# Editing a minibinder against a DUF4258 protein

The target is a DUF4258 domain-containing protein from Pyrodictiaceae, possibly just one domain of it.

Target sequence: MYPPSKASKPLYGSPTTTRLMSGMPVSEKSWRGVHEKLHLLFTNHARVRMGERGITEDDVRQALLDPVQIVYDRAKDVYLILGSNNVAIVLSFRAPLIEVVTVLRRREYEALVQRLSRRRYRIVL

Its site combines a helix bearing Trp31 and Val34, strands bearing Ile70 and Tyr79, and a loop from Phe93 to Ile98. A 65-residue minibinder meets it with two helices.

Starting binder: QSSSSSSSSIRARMALLKIFLFGFFKMLRKLEEEGGEGAEEKMEEIRELMQLVLEAYPEFAPELQ

The two are predicted to dock like this:
């Protein structure tokens, strides 16, 4: 009579059940939920610049989903947000909507930031 | 120097969510002052967005004052 191996179930629980129960963290849910509900108004100026630079609305949304630098311009009351996709977005909250004021490629953003005055620009990130 | 890219990603997301929250609050106050047709619907949409941020980062709420 051979005894069965006492190898009980793996100590690790069922990955499928555990993942369904845990879901995603509240911070991830908030992040995704904000981006899903966010309505951006693209100004005529922004749309012209997007056409000139080959930047799409999806590129803008991707920059906001993965920001790598953020600068606040005190003089214009706007935020400059550089995404990991090398697209920078200028956002305004002064209107009753969130406006994309313009877009920049990374090199244009870097040239602008290089001229930063700490009195005018605040580095957020 | 940084060994964890998830840390910097979290900081970037927090920074942007805080910017959104303050911007939403400014927009809400402007709508309250000006009113107009459709203002209440738009304010409710903004409150939903603000609540999404505050669910993750309730510590941002006192800073809105």
């Amino acid at each position: 009579m051979y005894p069965p191996s006492k190898a009980s179930k793996p100590l690790y629980g069922s990955p499928t059940t555990t993942r369904l129960m845990s879901g995603m963290p509240v911070s991830e849910k908030s992040w995704r939920g904000v981006h899903e509900k966010l309505h951006l108004l693209f100004t005529n100026h922004a749309r012209v610049r997007m056409g000139e630079r080959g930047i799409t609305e999806d590129d803008v949304r991707q920059a906001l989903l993965d920001p790598v630098q953020i600068v606040y311009d005190r003089a214009k009351d706007v935020y400059l947000i550089l995404g990991s996709n090398n697209v920078a977005i200028v956002l305004s909250f002064r209107a009753p909507l969130i406006e994309v004021v313009t877009v920049l490629r990374r090199r244009e953003y870097e040239a602008l930031v290089q001229r930063l005055s700490r009195r005018r620009y605040r580095i957020v990130l | 120097q940084s060994s964890s890219s998830s840390s910097s990603s979290i900081r970037a997301r927090m920074a942007l969510l805080k910017i959104f929250l303050f911007g939403f609050f400014k927009m809400l106050r402007k709508l309250e002052e000006e009113g107009g047709e459709g203002a209440e619907e738009k304010m409710e949409e903004i409150r939903e967005l603000m609540q999404l941020v505050l669910e993750a980062y309730p510590e941002f709420a006192p800073e809105l004052q």

All structures and outcomes here are model predictions, untested by experiment. Each candidate is compared with its parent, the best design so far, and replaces it only by doing better. Edited residues are the binder's; the residues they touch are the target's.

## Ser2 to Leu, Phe20 to Tyr, Leu49 to Gln, Leu52 to Ala

Phe20 packs against target Val34, Leu38 and Phe93. Both leucines touch Val34 and Lys37, Leu52 also making a backbone hydrogen bond to Ser30. Ser2 is free. How does this candidate fare?

About equally, by prediction, so the parent stays. In a shifted pose, Tyr20 hydrogen-bonds to target His35 and Gln49 to the His39 backbone, perhaps offsetting Ala52's reduced contact.

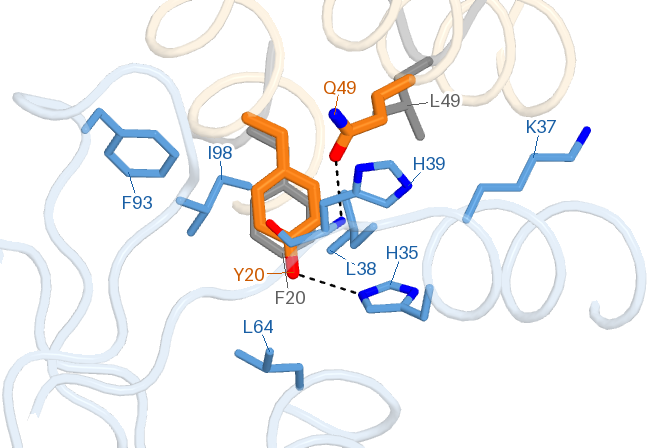
Phe20 to Tyr and Leu49 to Gln near target His35 and His39, with old side chains gray, new ones orange and target residues blue. These views use one predicted model apiece and draw its polar contacts as dashes; the discussion ignores those that don't recur across predictions.

## Arg13 to Tyr, Phe24 to Glu, Lys42 to Arg, Leu52 to Glu

Arg13 forms a salt bridge with target Glu28, Phe24 covers Leu38 and Ile98, Lys42 grazes Pro96, and Leu52 lies on Val34. Would this candidate bind better or worse?

Far worse; predicted binding drops and no reliable pose emerges. Removing a salt bridge while placing charges against greasy surfaces is a plausible cause.

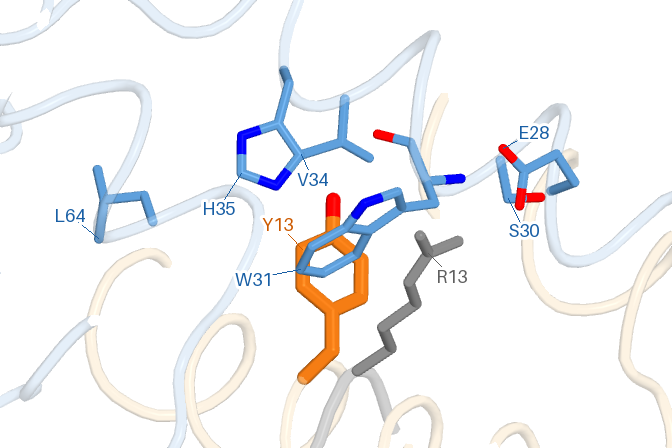
Arg13 to Tyr, overlaid on the parent's pose, near target Glu28 and Trp31.

## Ala12 to Leu, Lys30 to Ser, Glu55 to Ile, Ala56 to Phe

Ala12 touches target Pro67 and Leu125, Lys30 hydrogen-bonds to the Arg94 backbone, Glu55 skims Val26, and Ala56 meets Ser27. Does this candidate bind more tightly?

No; predicted binding is much weaker. Leu12 reaches target Pro67 through Ile70 and Phe56 finds Val26, but Ser30 loses the hydrogen bond. The added bulk may seat the helices poorly.

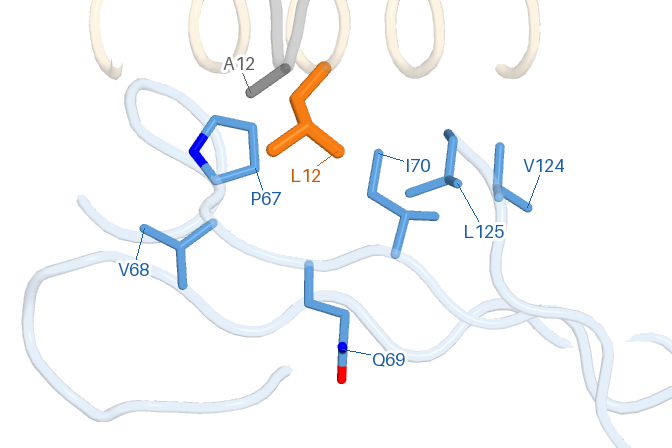
Ala12 to Leu near target Pro67, Ile70 and Leu125.

## Ala12 to Lys, Leu16 to Ala, Leu52 to Val, Glu55 to Pro

Leu16 nestles among target Trp31, Leu64, Ile70 and Ile81. Ala12 rests on Pro67, Leu52 on Val34, and Glu55 brushes Ser30. Do these edits raise binding?

They don't; they lower it sharply in the prediction, leaving the pose uncertain. Ala16 probably underfills a hydrophobic pocket, and proline can disrupt a helix.

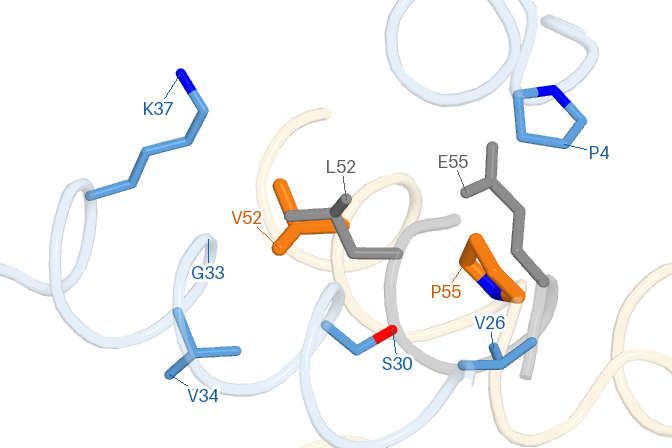
Leu52 to Val and Glu55 to Pro near target Ser30, Val34 and Lys37.

## Ala15 to Ile, Phe24 to Gly, Lys26 to Val, Glu48 to Val

Ala15 grazes target Ile70, Phe24 covers Leu38, Lys26 forms a salt bridge with Asp77, and Glu48 skims Lys37. Do these edits help or harm?

They harm predicted binding badly, with no dependable pose. Valine cannot pair with target Asp77, and glycine may loosen the first helix.

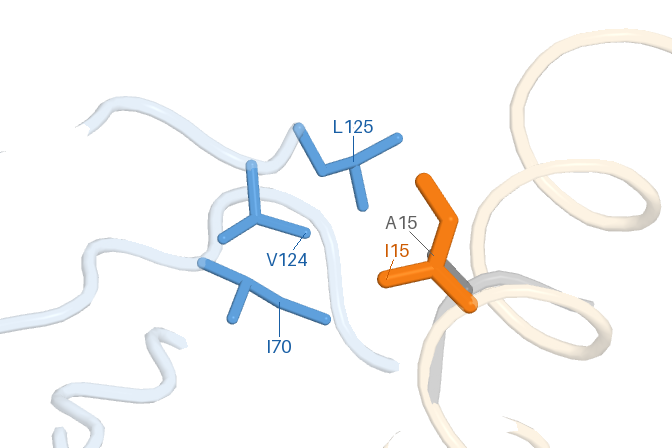
Ala15 to Ile, overlaid on the parent's pose, near target Ile70, Val124 and Leu125.

## Arg13 to His, Ala15 to Asp, Leu49 to Phe, Ala56 to Tyr

Arg13 pairs with target Glu28 and leans on Trp31. Ala15 brushes Val124, Leu49 touches Val34, and Ala56 touches Ser27. How does this candidate compare?

It is predicted to fare far worse, without a settled pose. Shorter, mostly neutral histidine likely forfeits the salt bridge, while Asp15 brings charge to a nonpolar patch.

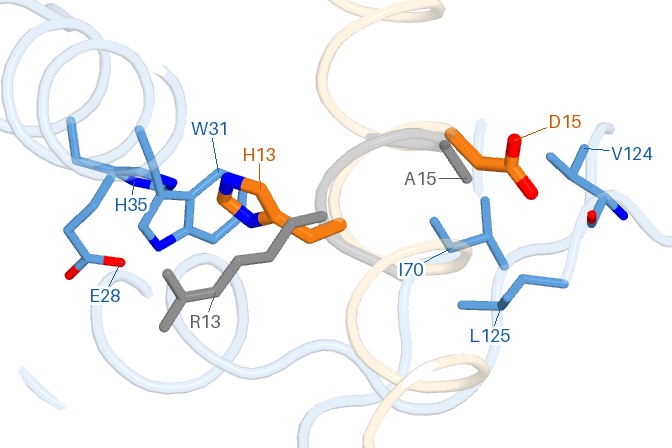
Arg13 to His and Ala15 to Asp, overlaid on the parent's pose, near target Glu28 and Ile70.

## Gly23 to Ser, Lys30 to Ser, Leu52 to Val, Glu55 to Asp

Gly23 lightly meets target Phe93, Lys30 bonds to the Arg94 backbone, Leu52 spans Gly33, Val34 and Lys37, and Glu55 grazes Val26. Is binding better or worse?

Worse; modelled binding drops. The pose moves, Ser23 presses on target Phe93, and Val52 keeps only Val34. Ser30 seems too short to reach Arg94.

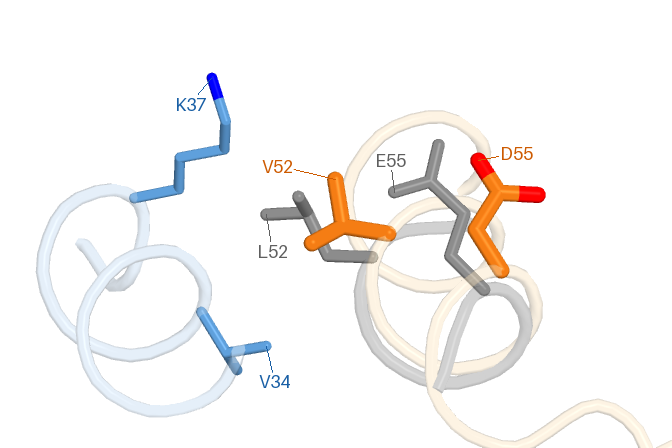
Leu52 to Val and Glu55 to Asp, with the parent overlaid on the new pose, near target Val34 and Lys37.

## Leu17 to Phe, Phe24 to Asp, Lys30 to Tyr, Leu52 to Ile

Leu17 packs against target Trp31 and Val34, Phe24 against Leu38, and Leu52 against Val34, while Lys30 bonds to Arg94. Is the binding tighter?

No; it is predicted to be far weaker, with no trustworthy pose. Aspartate's charge beside hydrophobic target Leu38 is one suspect.

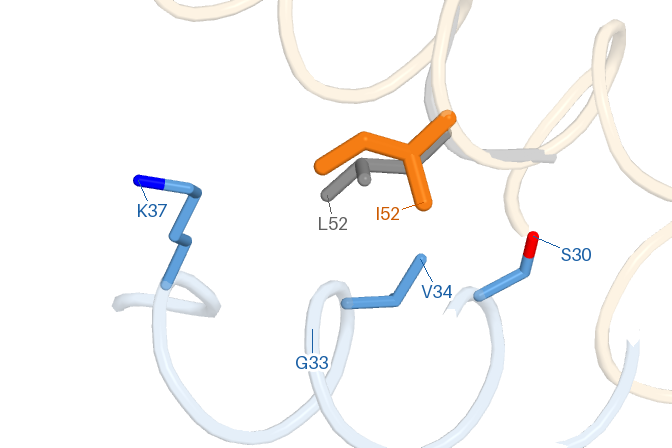
Leu52 to Ile, overlaid on the parent's pose, near target Val34 and Lys37.

## Leu17 to Phe, Gly23 to Met, Lys30 to Trp, Glu55 to Met

Leu17 sits on target Trp31, Gly23 skims Phe93, Lys30 bonds to Arg94, and Glu55 brushes Ser30. Do these edits raise binding?

They don't; computed binding falls. Phe17 adds target Ser30, Trp30 trades the hydrogen bond for Ala95 and Pro96, and Met23 covers Tyr79, Phe93 and Ile98. Binder Ile19 and Phe20 lose Phe93, so methionine may be displacing its neighbours.

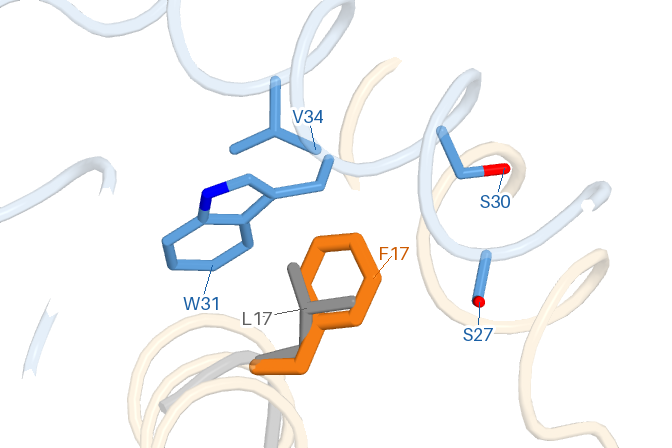
Leu17 to Phe near target Ser30, Trp31 and Val34.

## Phe22 to Lys, Met27 to Ile, Lys42 to Asn, Glu63 to Met

Met27 lies against target Phe93, Leu97 and Ile98, and Lys42 grazes Pro96. Phe22 and Glu63 make no lasting contact. Do these edits help or harm?

They help predicted binding, and this candidate becomes the parent. Ile27 touches target Phe93, Ala95, Pro96 and Ile98, while the other edits add no contacts. Branched isoleucine may fit this loop well, though its contribution is not isolated.

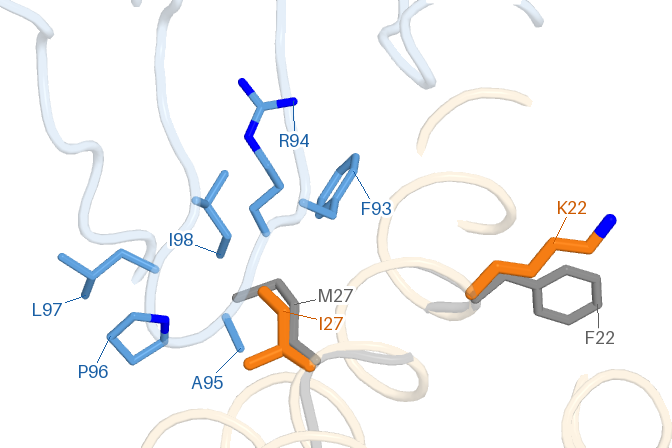
Met27 to Ile and Phe22 to Lys, with the parent overlaid on the new pose, near target Phe93 through Ile98.

## Ser3 to Arg, Arg13 to Tyr, Phe20 to Tyr, Glu59 to Lys

Arg13 pairs with target Glu28, and Phe20 touches Val34, Leu38 and Phe93. Ser3 and Glu59 are free. How does this candidate fare?

It fares worse in the prediction, and the pose shifts. Tyr20 again hydrogen-bonds to target His35, while Tyr13 contacts Trp31 and Pro67. Since Tyr20 appeared in a neutral candidate, the missing salt bridge is the likelier cost.

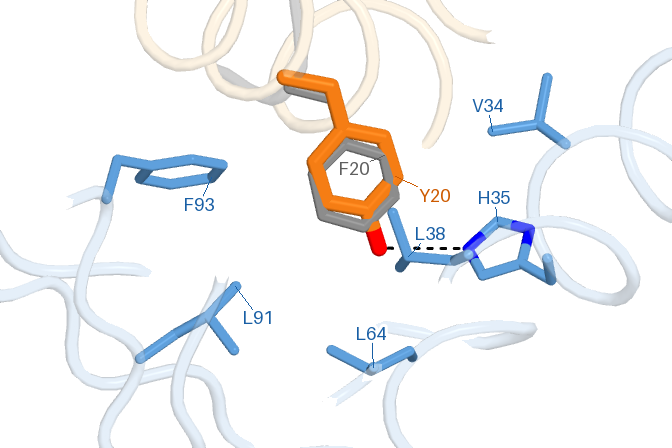
Phe20 to Tyr near target Val34, His35 and Leu38.

## Ser3 to Phe, Ile19 to Val, Phe24 to His, Leu54 to Gln

Ile19 touches target Ile70, Tyr79 and Phe93, and Phe24 covers Leu38 and Ile98. Ser3 and Leu54 have no steady partner. Would binding be better or worse?

Much worse; predicted binding drops as the binder shifts. Val19 loses target Ile70 and His24 loses Leu38. Polar histidine may suit this greasy patch poorly.

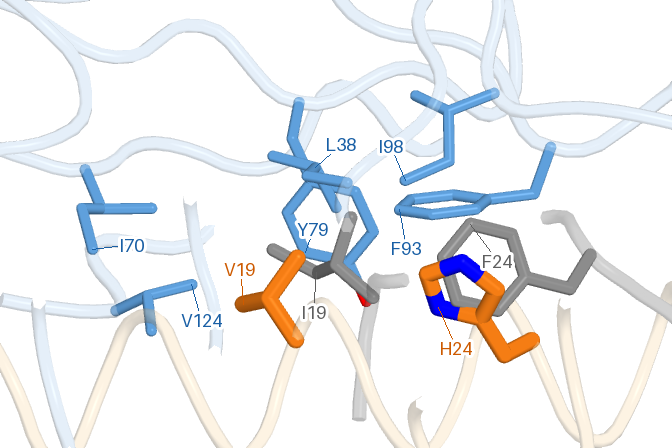
Ile19 to Val and Phe24 to His near target Leu38, Tyr79 and Ile98.

## Arg11 to Leu, Gly23 to Pro, Leu52 to Glu, Ala56 to Gln

Arg11 brushes target Leu125 and Gly23 brushes Phe93. Leu52 rests on Val34, and Ala56 on Val26 and Ser27. Does this candidate bind more tightly?

No; modelled binding is far weaker and the pose unresolved. Proline probably distorts the first helix, and Glu52 puts charge beside target Val34.

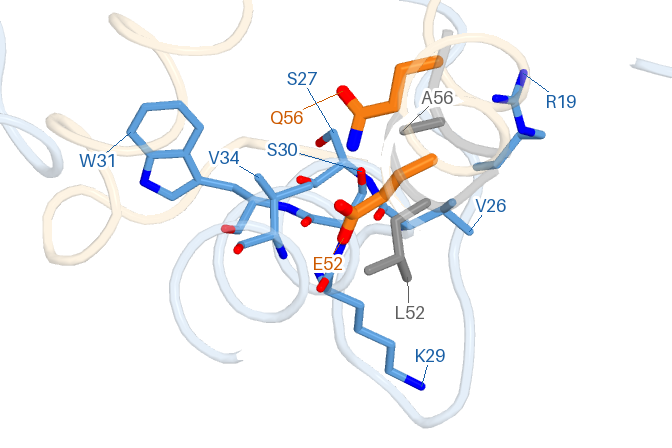
Leu52 to Glu and Ala56 to Gln, overlaid on the parent's pose, near target Val26, Ser30 and Val34.

## Ala12 to Tyr, Leu16 to Gln, Phe24 to Gly, Arg47 to Leu

Ala12 meets target Pro67 and Leu125, Leu16 sits among Trp31, Leu64, Pro67 and Ile70, and Phe24 covers Leu38. Arg47 is free. Do these edits raise binding?

They don't; predicted binding falls steeply. In a shifted pose, Tyr12 keeps the same partners, Gly24 has none, and Leu47 finds target Leu20. Gln16 hydrogen-bonds to the Leu64 backbone, probably a poor exchange for hydrophobic packing.

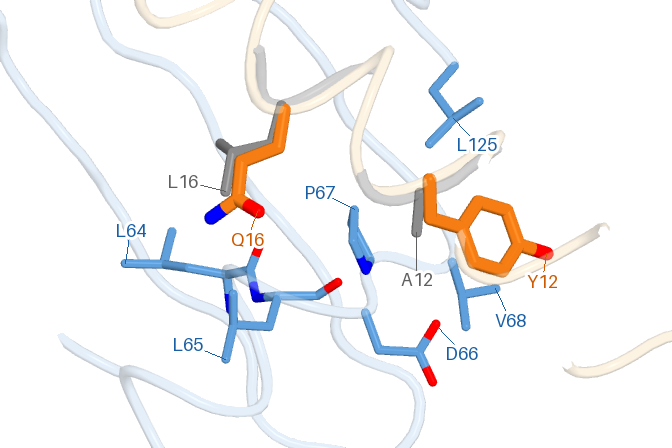
Leu16 to Gln and Ala12 to Tyr, with the parent overlaid on the new pose, near target Leu64, Pro67 and Leu125.

## Leu16 to Met, Gly23 to Asn, Leu52 to Ile, Val53 to Gln

Leu16 occupies the pocket beside target Trp31 and Leu64, Gly23 skims Phe93, Leu52 lies on Val34, and Val53 grazes it. Do these edits help or harm?

They harm predicted binding greatly. Met16 swaps target Leu64 for Ile81, Asn23 hydrogen-bonds to Tyr79, and Ile52 and Gln53 touch Val34. The pose shifts and binder Lys26 loses its salt bridge, perhaps because Asn23 needs more room than glycine.

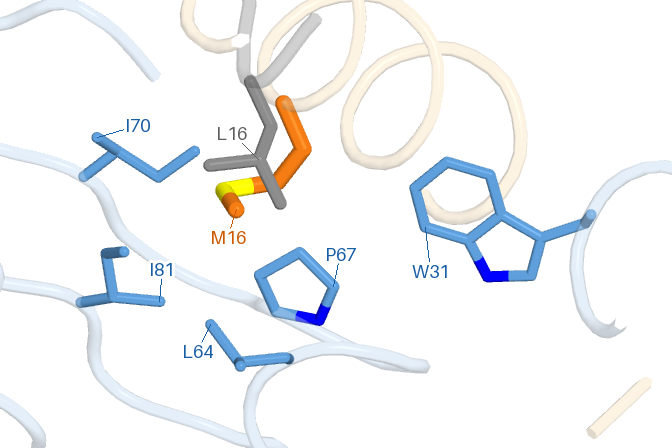
Leu16 to Met near target Trp31, Leu64 and Ile81.

## Leu17 to Ile, Phe24 to Val, Ile27 to Thr, Leu54 to Phe

Leu17 touches target Trp31, Phe24 touches Leu38, and Ile27 fits the Phe93 loop. Leu54 is free. How does this candidate compare?

It fares far worse by prediction, with no reliable pose. Threonine offers the loop less hydrophobic surface, and the added beta-branched residues may weaken the helix.

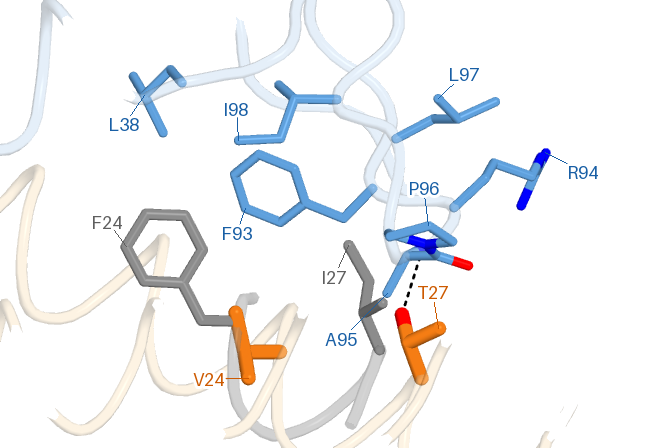
Ile27 to Thr and Phe24 to Val near target Leu38, Phe93 and Ile98.

## Ile19 to Val, Phe24 to Ala, Lys26 to Arg, Glu45 to Ile

Ile19 touches target Ile70, Tyr79 and Phe93, Phe24 covers Leu38 and Ile98, and Lys26 pairs with Asp77. Glu45 is free. Would binding be better or worse?

Better; predicted binding improves, making this the new parent. Val19 retains target Tyr79 and Phe93, Arg26 keeps the salt bridge, and Ile45 gains His39 and Leu97. Ala24 only grazes Phe93, so the ring is dispensable here. Alanine is nonpolar and favors helices, and Ile45 may supply replacement packing.

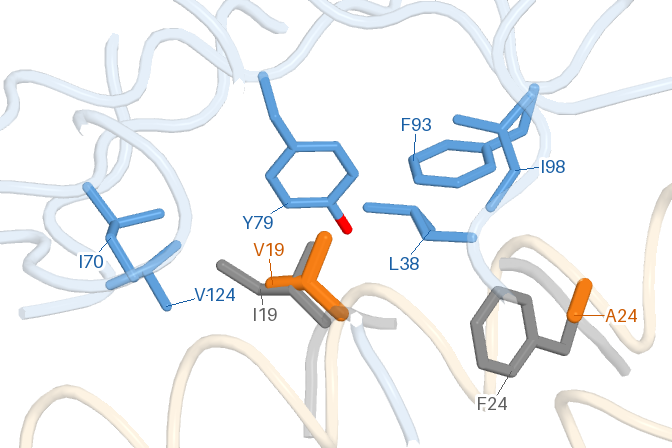
Ile19 to Val and Phe24 to Ala near target Leu38, Tyr79 and Phe93.

## Arg11 to Ala, Phe20 to Ile, Ile27 to Arg, Ile46 to Trp

Arg11 grazes target Leu125, Phe20 touches His35 and Leu38, Ile27 fits the Phe93 loop, and Ile46 meets Leu97. Is the binding tighter?

No; predicted binding is much weaker. Ile20 loses target His35. Arg27 hydrogen-bonds to the Arg94 backbone while binder Lys30 loses that bond, and Trp46 spreads across the loop, bonding to the Pro96 backbone. These large residues may crowd a spot that suits compact nonpolar ones.

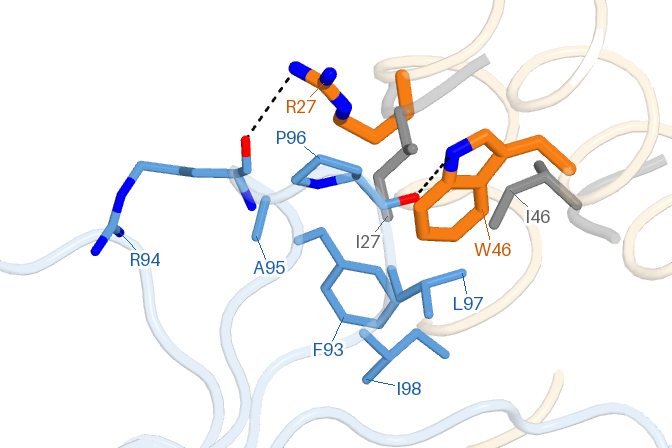
Ile27 to Arg and Ile46 to Trp near target Phe93 through Ile98.

## The resulting design

The best design carries Ile19 to Val, Phe22 to Lys, Phe24 to Ala, Lys26 to Arg, Met27 to Ile, Lys42 to Asn, Glu45 to Ile and Glu63 to Met. It is predicted to bind better than the start, with a confidently modelled interface.

Final binder: QSSSSSSSSIRARMALLKVFLKGAFRILRKLEEEGGEGAEENMEIIRELMQLVLEAYPEFAPMLQ

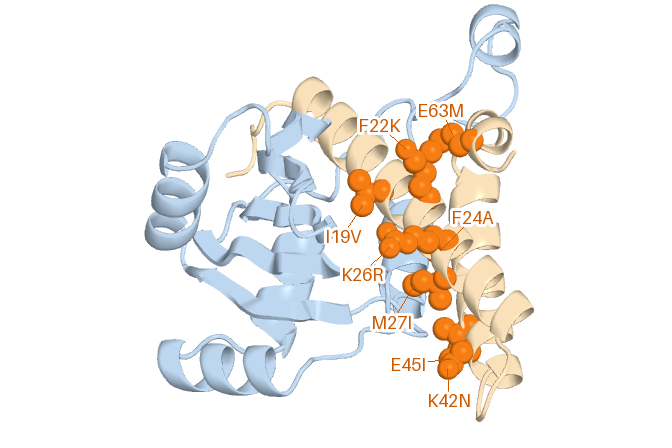
The final complex, with the target pale blue, the binder pale orange and side chains that differ from the start as orange spheres.

## What this target wants

Because edits came in groups, each preference is an inference. The predictions favor a hydrophobic face on the binder's first helix: Leu16 and Leu17 around target Trp31, Val19 against Tyr79 and Phe93, an aromatic at 20 beside His35 and Leu38, and Ile27 against the Phe93 loop. On the second helix, they favor nonpolar Ile45 and Ile46 at target Leu97, and Leu52 at Val34 and Lys37.

Around this core, they favor long, positive side chains: binder Arg13 for target Glu28, Arg or Lys at 26 for Asp77, and Lys30 for the Arg94 backbone. They disfavor bulk at binder positions 12, 23 and 56, polar residues at 16, 24 and 27, and proline within helices. Alanine can serve at 24, at least alongside its companion edits, and a new hydrogen bond rarely appears to repay disturbed packing.